Editing a nanobody against a bacterial thiol:disulfide interchange protein

The binder, a nanobody (VHH), covered a surface of the thiol:disulfide interchange protein where a glutamate-bearing helix runs into an aromatic loop, beside a hydrophobic patch formed by another helix and nearby strands. Everything said here about structures and binding outcomes was computed, and none of it was measured.

Target sequence: MQKLKCLALATLGLSISLASCAKTEQTSTLKQQLEKQGYNFVKQIDAPEGLIGWSGFKDEYPSTVFISKDQKYYIVGDLFNAQNTNLTEEAINTHVKGAVLEQIWKSLEQTTWIQDGKKDAPKIVYVFTDVNCPYCHSFWQKARPWVDSGKVQLRHIMVGVIRENSKAQAATILSSNNPEEIFKQFNLNNGKNKIKDMTNIPKILSDKLDNNAETMEKYGFYATPAIVWKNAKGEIESQQGMPKDLQAILD

Starting nanobody: QVQLQESGGGLVQAGGSLRLSCAVSGSIDPRIRNGWYRQAPGKQREFVASIWILGRTKYRDSVKGRFTISRDNAKNTVYLQMNSLKPEDTAVYYCNALSSRNPLPLGAYNYWGQGTQVTVSS

The two are predicted to dock like this:
């Protein structure tokens, strides 16, 4: 029989499990606590003596954080030098903006969307869309040259924001055997096909649609279509409402 | 600058009601979401309720059915109606606004009020 050190301590008449986890009594550092609260530390920055400075973001909102070396205090705020230069703004622009954009793109990928176009299309464009959105149908129609040629994949993030029953109609599409085909036929008919309201939307599906709407809200959109893409420099751009220049978005 | 001013806090007996108000002034940027958070002494700030510009609401489980968030766009004011108050609801209540001028990539900003004390006695 193998006697583990824990078992031997337990058989000391008494117990090896002497709450050994409690013996270290380690509390997390302020940095670790802030990470657990959702702060993403991107780059350490210069800071006043006695502080460790960090540039980063929480919920895609960039900031700088300064933590005392004894881990007892932290400051969230802007650091200015004696020449009145905003060192926080410089650090954010230099180190954090790209990481925030990558997090945004990952969050869009993790929504529930309907694929429109080839899986291996070189460009992906996200579209927040509502079944009852006429401009969403117009955008879909005008995007066909790029999508049908294989240049662009649209990812339609279904939301229920225009009418009270929009969520229930989105649920019907998403629950179908082939959401891509149903959505395609719906748009080919310019939104004229009747999409039934799902009664009693299952919790899993309701949560997915709520997450889609929460993502739209989080990113500051309040109109459909809301379109998100990467430009030629790899930067994230967006537009809400019917775009005037589809080539700027889709090329 | 967006400014948030809470009012309506105070002392109330358990089972009582209070209505908090948050007057929003300053920028004309759309307030896409308004919220209420609270912080008891020695505890972390916690979410209470939110309302999105298009009307969707969300509540902390412990306040569902007792608290109601609402928004009066004409007065640019957000309300938290708090009913059936319990001693554990005692906290400083903070109003929050998420404003957006230019959605993505970095167009939305959080703003916070100074807080109003709510004390619920047994």
């Amino acid at each position: 029989m193998q006697k583990l050190k824990c078992l031997a301590l337990a058989t000391l008449g008494l117990s090896i499990s002497l709450a050994s986890c409690a013996k270290t009594e380690q509390t997390s550092t302020l940095k670790q606590q802030l990470e657990k609260q959702g702060y993403n530390f991107v780059k350490q920055i210069d800071a006043p003596e006695g502080l460790i400075g960090w540039s980063g973001f929480k919920d895609e909102y960039p900031s700088t954080v300064f933590i005392s070396k004894d881990q007892k205090y932290y400051i969230v705020g802007d650091l200015f030098n004696a020449q009145n230069t905003n060192l926080t703004e410089e650090a954010i622009n230099t180190h954090v903006k790209g990481a925030v954009l990558e997090q945004i793109w990952k969050s869009l990928e993790q929504t529930t969307w309907i694929q429109d176009g080839k899986k291996d299309a070189p460009k992906i464009v996200y579209v927040f869309t509502d079944v009852n959105c006429p401009y969403c149908h117009s955008f879909w129609q005008k995007a066909r040259p790029w999508v049908d040629s294989g240049k662009v994949q649209l990812r339609h993030i279904m939301v229920g924001v225009i009418r009270e029953n929009s969520k229930a109609q989105a649920a019907t599409i998403l629950s179908s055997n082939n959401p891509e085909e149903i959505f395609k036929q719906f748009n080919l008919n310019n939104g004229k096909n009747k999409i039934k309201d799902m009664t009693n939307i299952p919790k899993i599906l309701s949560d997915k649609l709520d997450n889609n709407a929460e993502t739209m809200e989080k990113y500051g959109f309040y109109a459909t279509p809301a379109i998100v893409w990467k430009n030629a420099k790899g930067e994230i751009e967006s537009q809400q409402g019917m775009p005037k220049d589809l080539q700027a978005i889709l090329d | 600058q967006v400014q948030l001013q809470e009012s309506g806090g105070g002392l109330v007996q358990a089972g009582g009601s209070l209505r908090l108000s948050c007057a929003v002034s300053g920028s004309i940027d759309p307030r896409i979401r308004n919220g209420w958070y609270r912080q008891a002494p020695g505890k972390q700030r916690e979410f209470v309720a939110s309302i999105w510009i298009l009307g969707r609401t969300k509540y902390r489980d412990s306040v569902k059915g007792r608290f109601t968030i609402s928004r009066d766009n004409a007065k640019n004011t957000v309300y938290l109606q708090m009913n059936s108050l319990k001693p554990e609801d005692t906290a400083v209540y903070y109003c929050n606004a998420l404003s957006s001028r230019n959605p993505l990539p970095l167009g939305a900003y959080n703003y916070w009020g100074q807080g109003t004390q709510v004390t619920v006695s047994s």

Residues are numbered sequentially along each chain, without an antibody numbering scheme. At the start, the binder's CDR1 lay against the aromatic loop, R33 of CDR1 and R56 and K58 of CDR2 paired with the glutamates, and CDR3 reached the hydrophobic patch. Each variant was made from the best design so far, called the reference, and compared with it.

1. P105T and Y109F were made together in CDR3. The binder's P105 had packed against target L101, and its Y109 had grazed target Y61. The calculation disfavored the pair, and the starting design remained the reference. No reliable pose was found. Losing the proline may have loosened the loop, or the tyrosine hydroxyl may have mattered, but the two effects could not be separated.

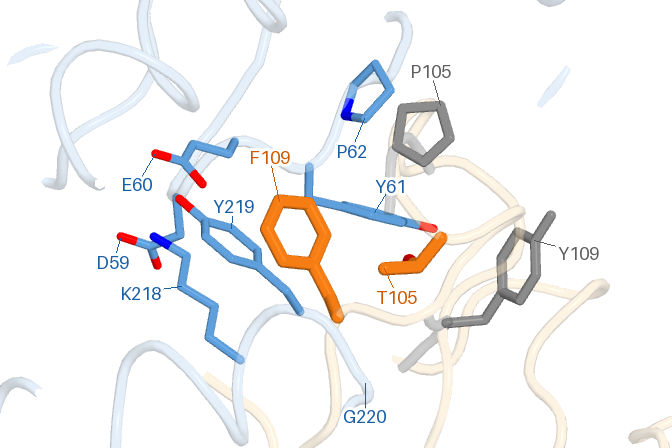
P105T and Y109F near target Y61, P62 and Y219, with old side chains in gray, new ones in orange and target residues in blue. Throughout, dashed lines are the polar contacts of just the one model drawn; some don't hold up in repeat predictions, and the text doesn't count them.

2. A108D replaced a CDR3 alanine that rested on target Y61. Predicted binding was reduced, and the edit was dropped. The model could not place this variant with confidence. A carboxylate pressed against an aromatic ring probably gave up water without gaining a suitable partner.

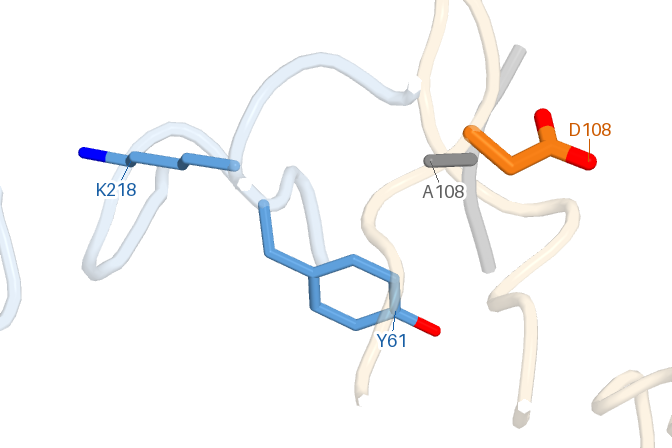
A108D with target Y61 and K218.

3. R33Y in CDR1 was combined with L104V in CDR3. R33 had formed a salt bridge with target E217. The binder's L104 had nestled among target I104, Y219, F221, V228 and I236, with its backbone hydrogen-bonded to Y219 and S238. By the model, the variant was less likely to bind, and it was set aside. Its pose was uncertain. Tyrosine lacks the charge for a salt bridge and valine reaches less far than leucine, so either edit could have been responsible.

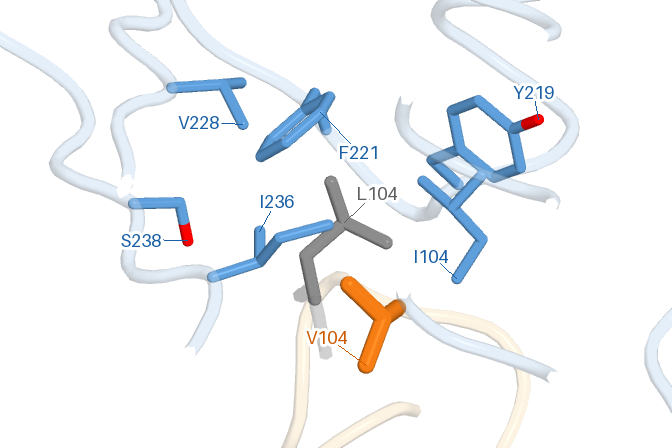
L104V among target I104, Y219, F221, V228, I236 and S238.

4. W52Y changed a CDR2 tryptophan lying on target V161, M216 and E217, while L98I changed a CDR3 leucine touching target Y61. This combination was disfavored by the calculation, leaving the reference as it was. No dependable binding arrangement emerged. A different ring shape at 52 or branching closer to the backbone at 98 might have disturbed packing, but neither was tested alone.

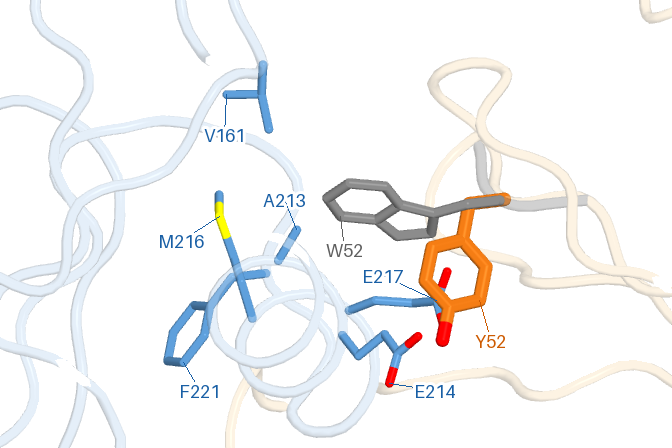
W52Y, overlaid on the reference pose, with target V161, M216 and E217.

5. I32L altered a CDR1 residue that packed against G220 and Y222 in the target's aromatic loop. Predicted binding fell, so isoleucine stayed. The variant had no well-defined position on the target. Since the two side chains are equal in size and similarly hydrophobic, shape or backbone preference was the likely cause.

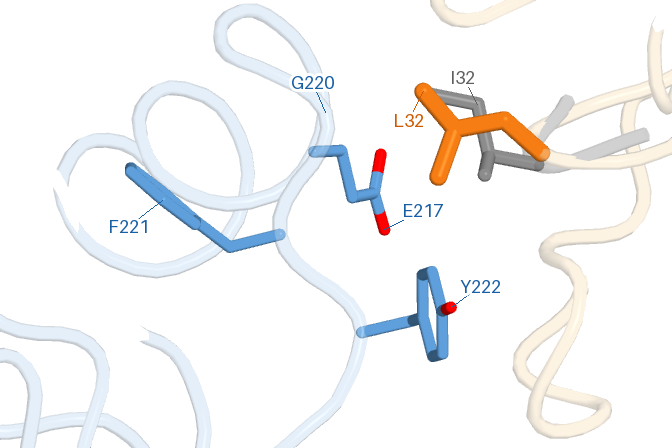
I32L beside target G220, F221 and Y222.

6. I32L was next paired with L98V in CDR3. The original residues had touched target G220 and Y222, and target Y61, respectively. The model rated the variant less likely to bind, and neither edit was kept. Again the pose was unresolved. I32L had been unfavorable by itself, so the result said little about valine at 98.

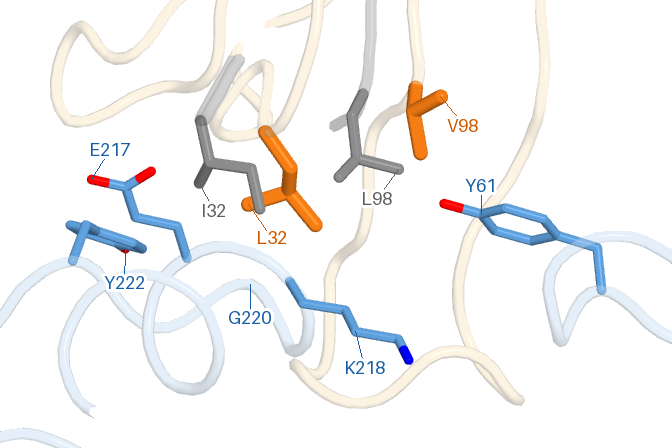
I32L and L98V with target Y61, G220 and Y222.

7. S100I replaced a CDR3 serine that only brushed target G220. Predicted binding improved, and this variant became the reference. The isoleucine made light contact with target Y61, K218, Y219 and G220; the pose shifted, and the binder's P103 left G220. The larger nonpolar side chain may have covered this partly aromatic surface better, although such faint contacts leave room for an effect on loop shape.

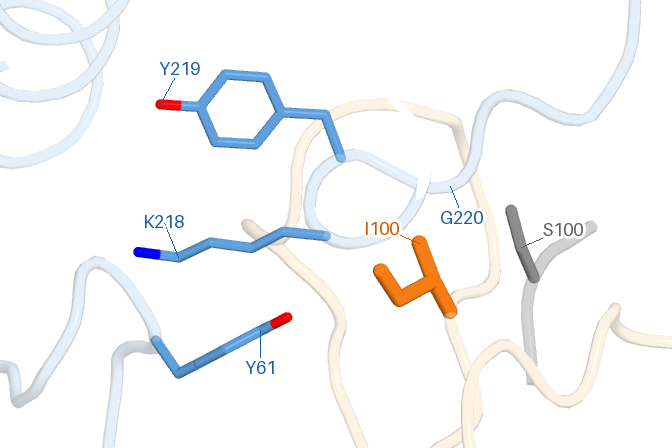
S100I near target Y61, K218, Y219 and G220.

8. I100P changed the same position, where isoleucine skimmed target Y61 and K218 through G220. The calculation strongly disfavored it, and I100 was retained. No trustworthy pose remained. Proline restricts the backbone and removes its amide hydrogen, which probably conflicted with a CDR3 conformation open to both serine and isoleucine.

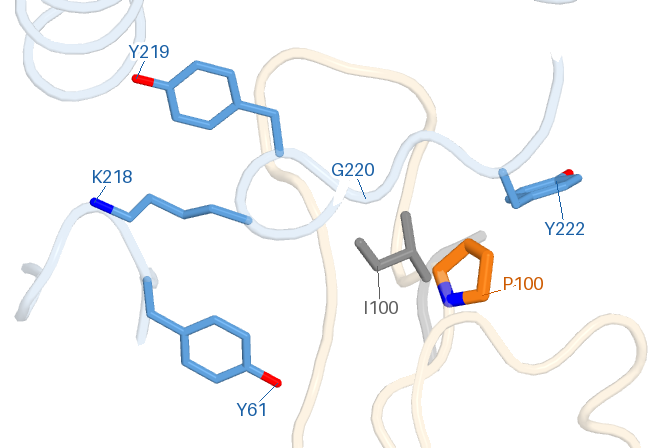
I100P near target Y61, K218, Y219, G220 and Y222.

9. L106Y put an aromatic ring in place of a CDR3 leucine that, in the reference, lay along target K97, V100 and L101. Predicted binding was essentially unchanged, and the reference kept leucine. The tyrosine packed only against target L101, and the binder's L98 lost contact with target Y61. The site appeared to tolerate a larger residue without rewarding it.

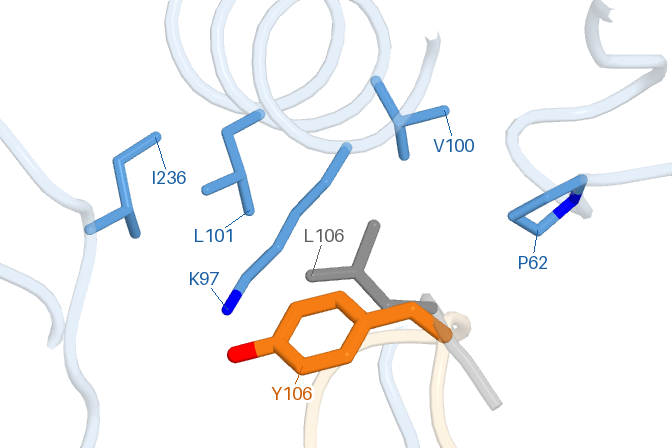
L106Y with target K97, V100 and L101.

10. W52S in CDR2 came with G107F in CDR3. By this stage W52 packed only on target E217, and G107 had no consistent contact. The variant was favored by the calculation and became the reference. S52 touched and hydrogen-bonded to E217, while F107 packed against target E89 and I92. As the pose moved, binder P30, R56 and P103 lost packing on target Y222, E214 and F221, respectively. A hydroxyl suits a glutamate, and a phenyl ring can cover the nonpolar parts of a helix, so either edit or both may have helped.

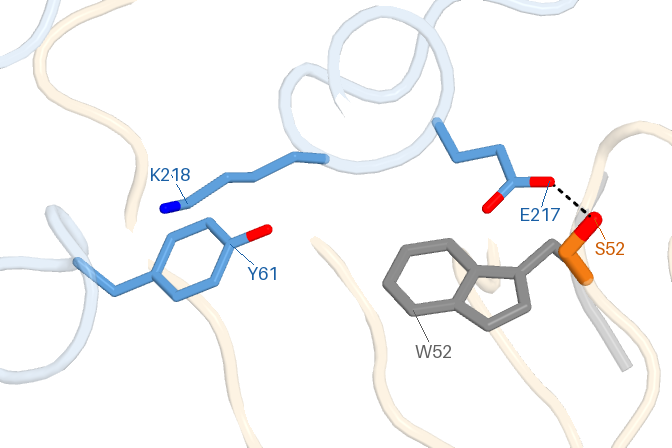
W52S with target Y61, E217 and K218.

11. D29L replaced a CDR1 aspartate that had no lasting contact with the target. By the model, the variant was more likely to bind, and it was carried forward. The leucine made no steady contact either. Elsewhere, binder P103 regained target F221, L104 formed its backbone hydrogen bond with target Y219 again, and P105 packed on target Y61, while L54 lost target V161. The effect seemed indirect, perhaps through CDR1 shape or the removal of negative charge near an acidic surface; local contacts did not explain it.

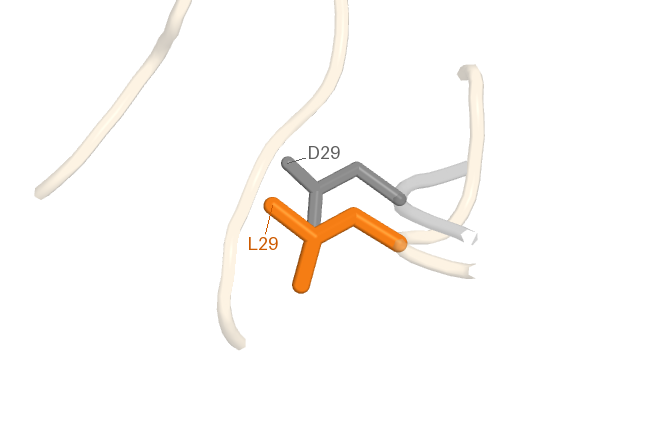
D29L, with no target residue close enough to be drawn.

12. P30I in CDR1 was combined with A108V in CDR3. P30 no longer touched the target consistently, and A108 still rested on target Y61. Predicted binding improved, and both edits entered the reference. I30 grazed target G220, V108 kept the Y61 contact, and binder L104 and P105 both gained packing on target I104. Valine plausibly suited the aromatic ring as aspartate had not, but a freer CDR1 backbone could also have contributed.

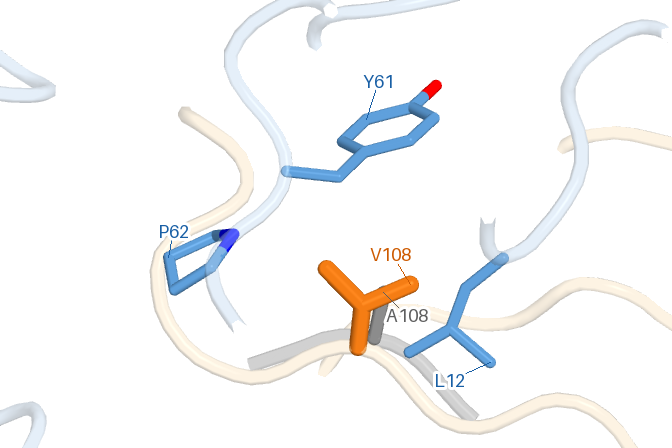
A108V with target L12, Y61 and P62.

13. R101K exchanged a CDR3 arginine that formed a salt bridge with target E89. The calculation rated the two about equally, so arginine stayed. Lysine made the same bridge, suggesting that either long, positively charged side chain could serve.

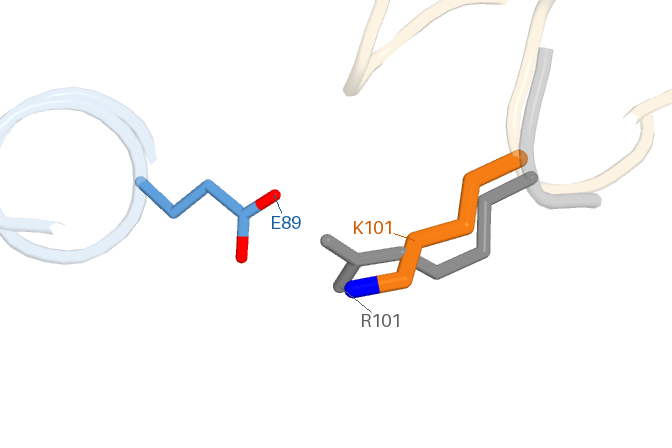
R101K with target E89.

14. L54D in CDR2 was made with L106V in CDR3. In the reference, L54 packed against target V161, M216, E217 and Y222, and L106 against target K97, V100 and L101. Predicted binding was greatly reduced, and the variant was discarded. It could not be positioned reliably. Aspartate would bring negative charge into a largely nonpolar site beside E217, and valine might be too short where leucine and tyrosine had both fitted. The share of each edit was unknown.

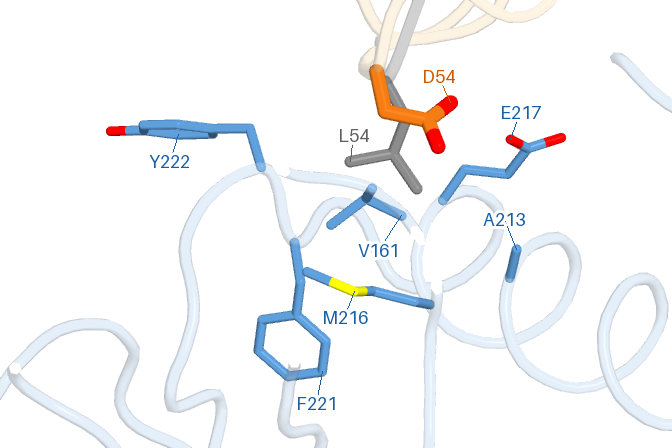
L54D, overlaid on the reference pose, with target V161, M216, E217 and Y222.

The best design was the variant from trial 12, carrying D29L, P30I, W52S, S100I, G107F and A108V. Its predicted binding was far better than that of the start, and its interface was modelled with confidence.

Final nanobody: QVQLQESGGGLVQAGGSLRLSCAVSGSILIRIRNGWYRQAPGKQREFVASISILGRTKYRDSVKGRFTISRDNAKNTVYLQMNSLKPEDTAVYYCNALSIRNPLPLFVYNYWGQGTQVTVSS

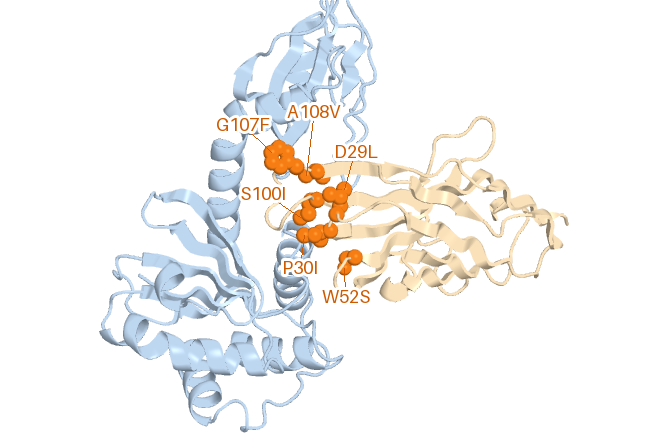
The final complex, with the target in pale blue, the binder in pale orange and side chains that differ from the start as orange spheres.

Overall, the predictions favored a nonpolar CDR3 supported by polar contacts to acidic residues. Binder P103, L104, P105 and L106 covered the patch around target V100, L101, I104, Y219 and F221, with a backbone hydrogen bond from L104 to Y219. F107 extended the coverage to target I92. Target Y61 was met by the hydrophobic I32, L98, P105 and V108, and target Y222 by I53 and L54. On the acidic helix, target E217 paired with R33, R56 and the S52 hydroxyl, D210 with R56, and E214 with K58. Target E89 accepted arginine or lysine at binder position 101, along with a hydrogen bond from Y109. Many of these contacts were never tested singly.

The clearest single-edit preferences in the predictions were for isoleucine at binder position 100 and leucine at 29, and against proline at 100, aspartate at 108 and leucine at 32. With less certainty, because the edits came in pairs, the predictions also argued against shortening L104 or L106, replacing R33 or P105, or placing an acid at 54.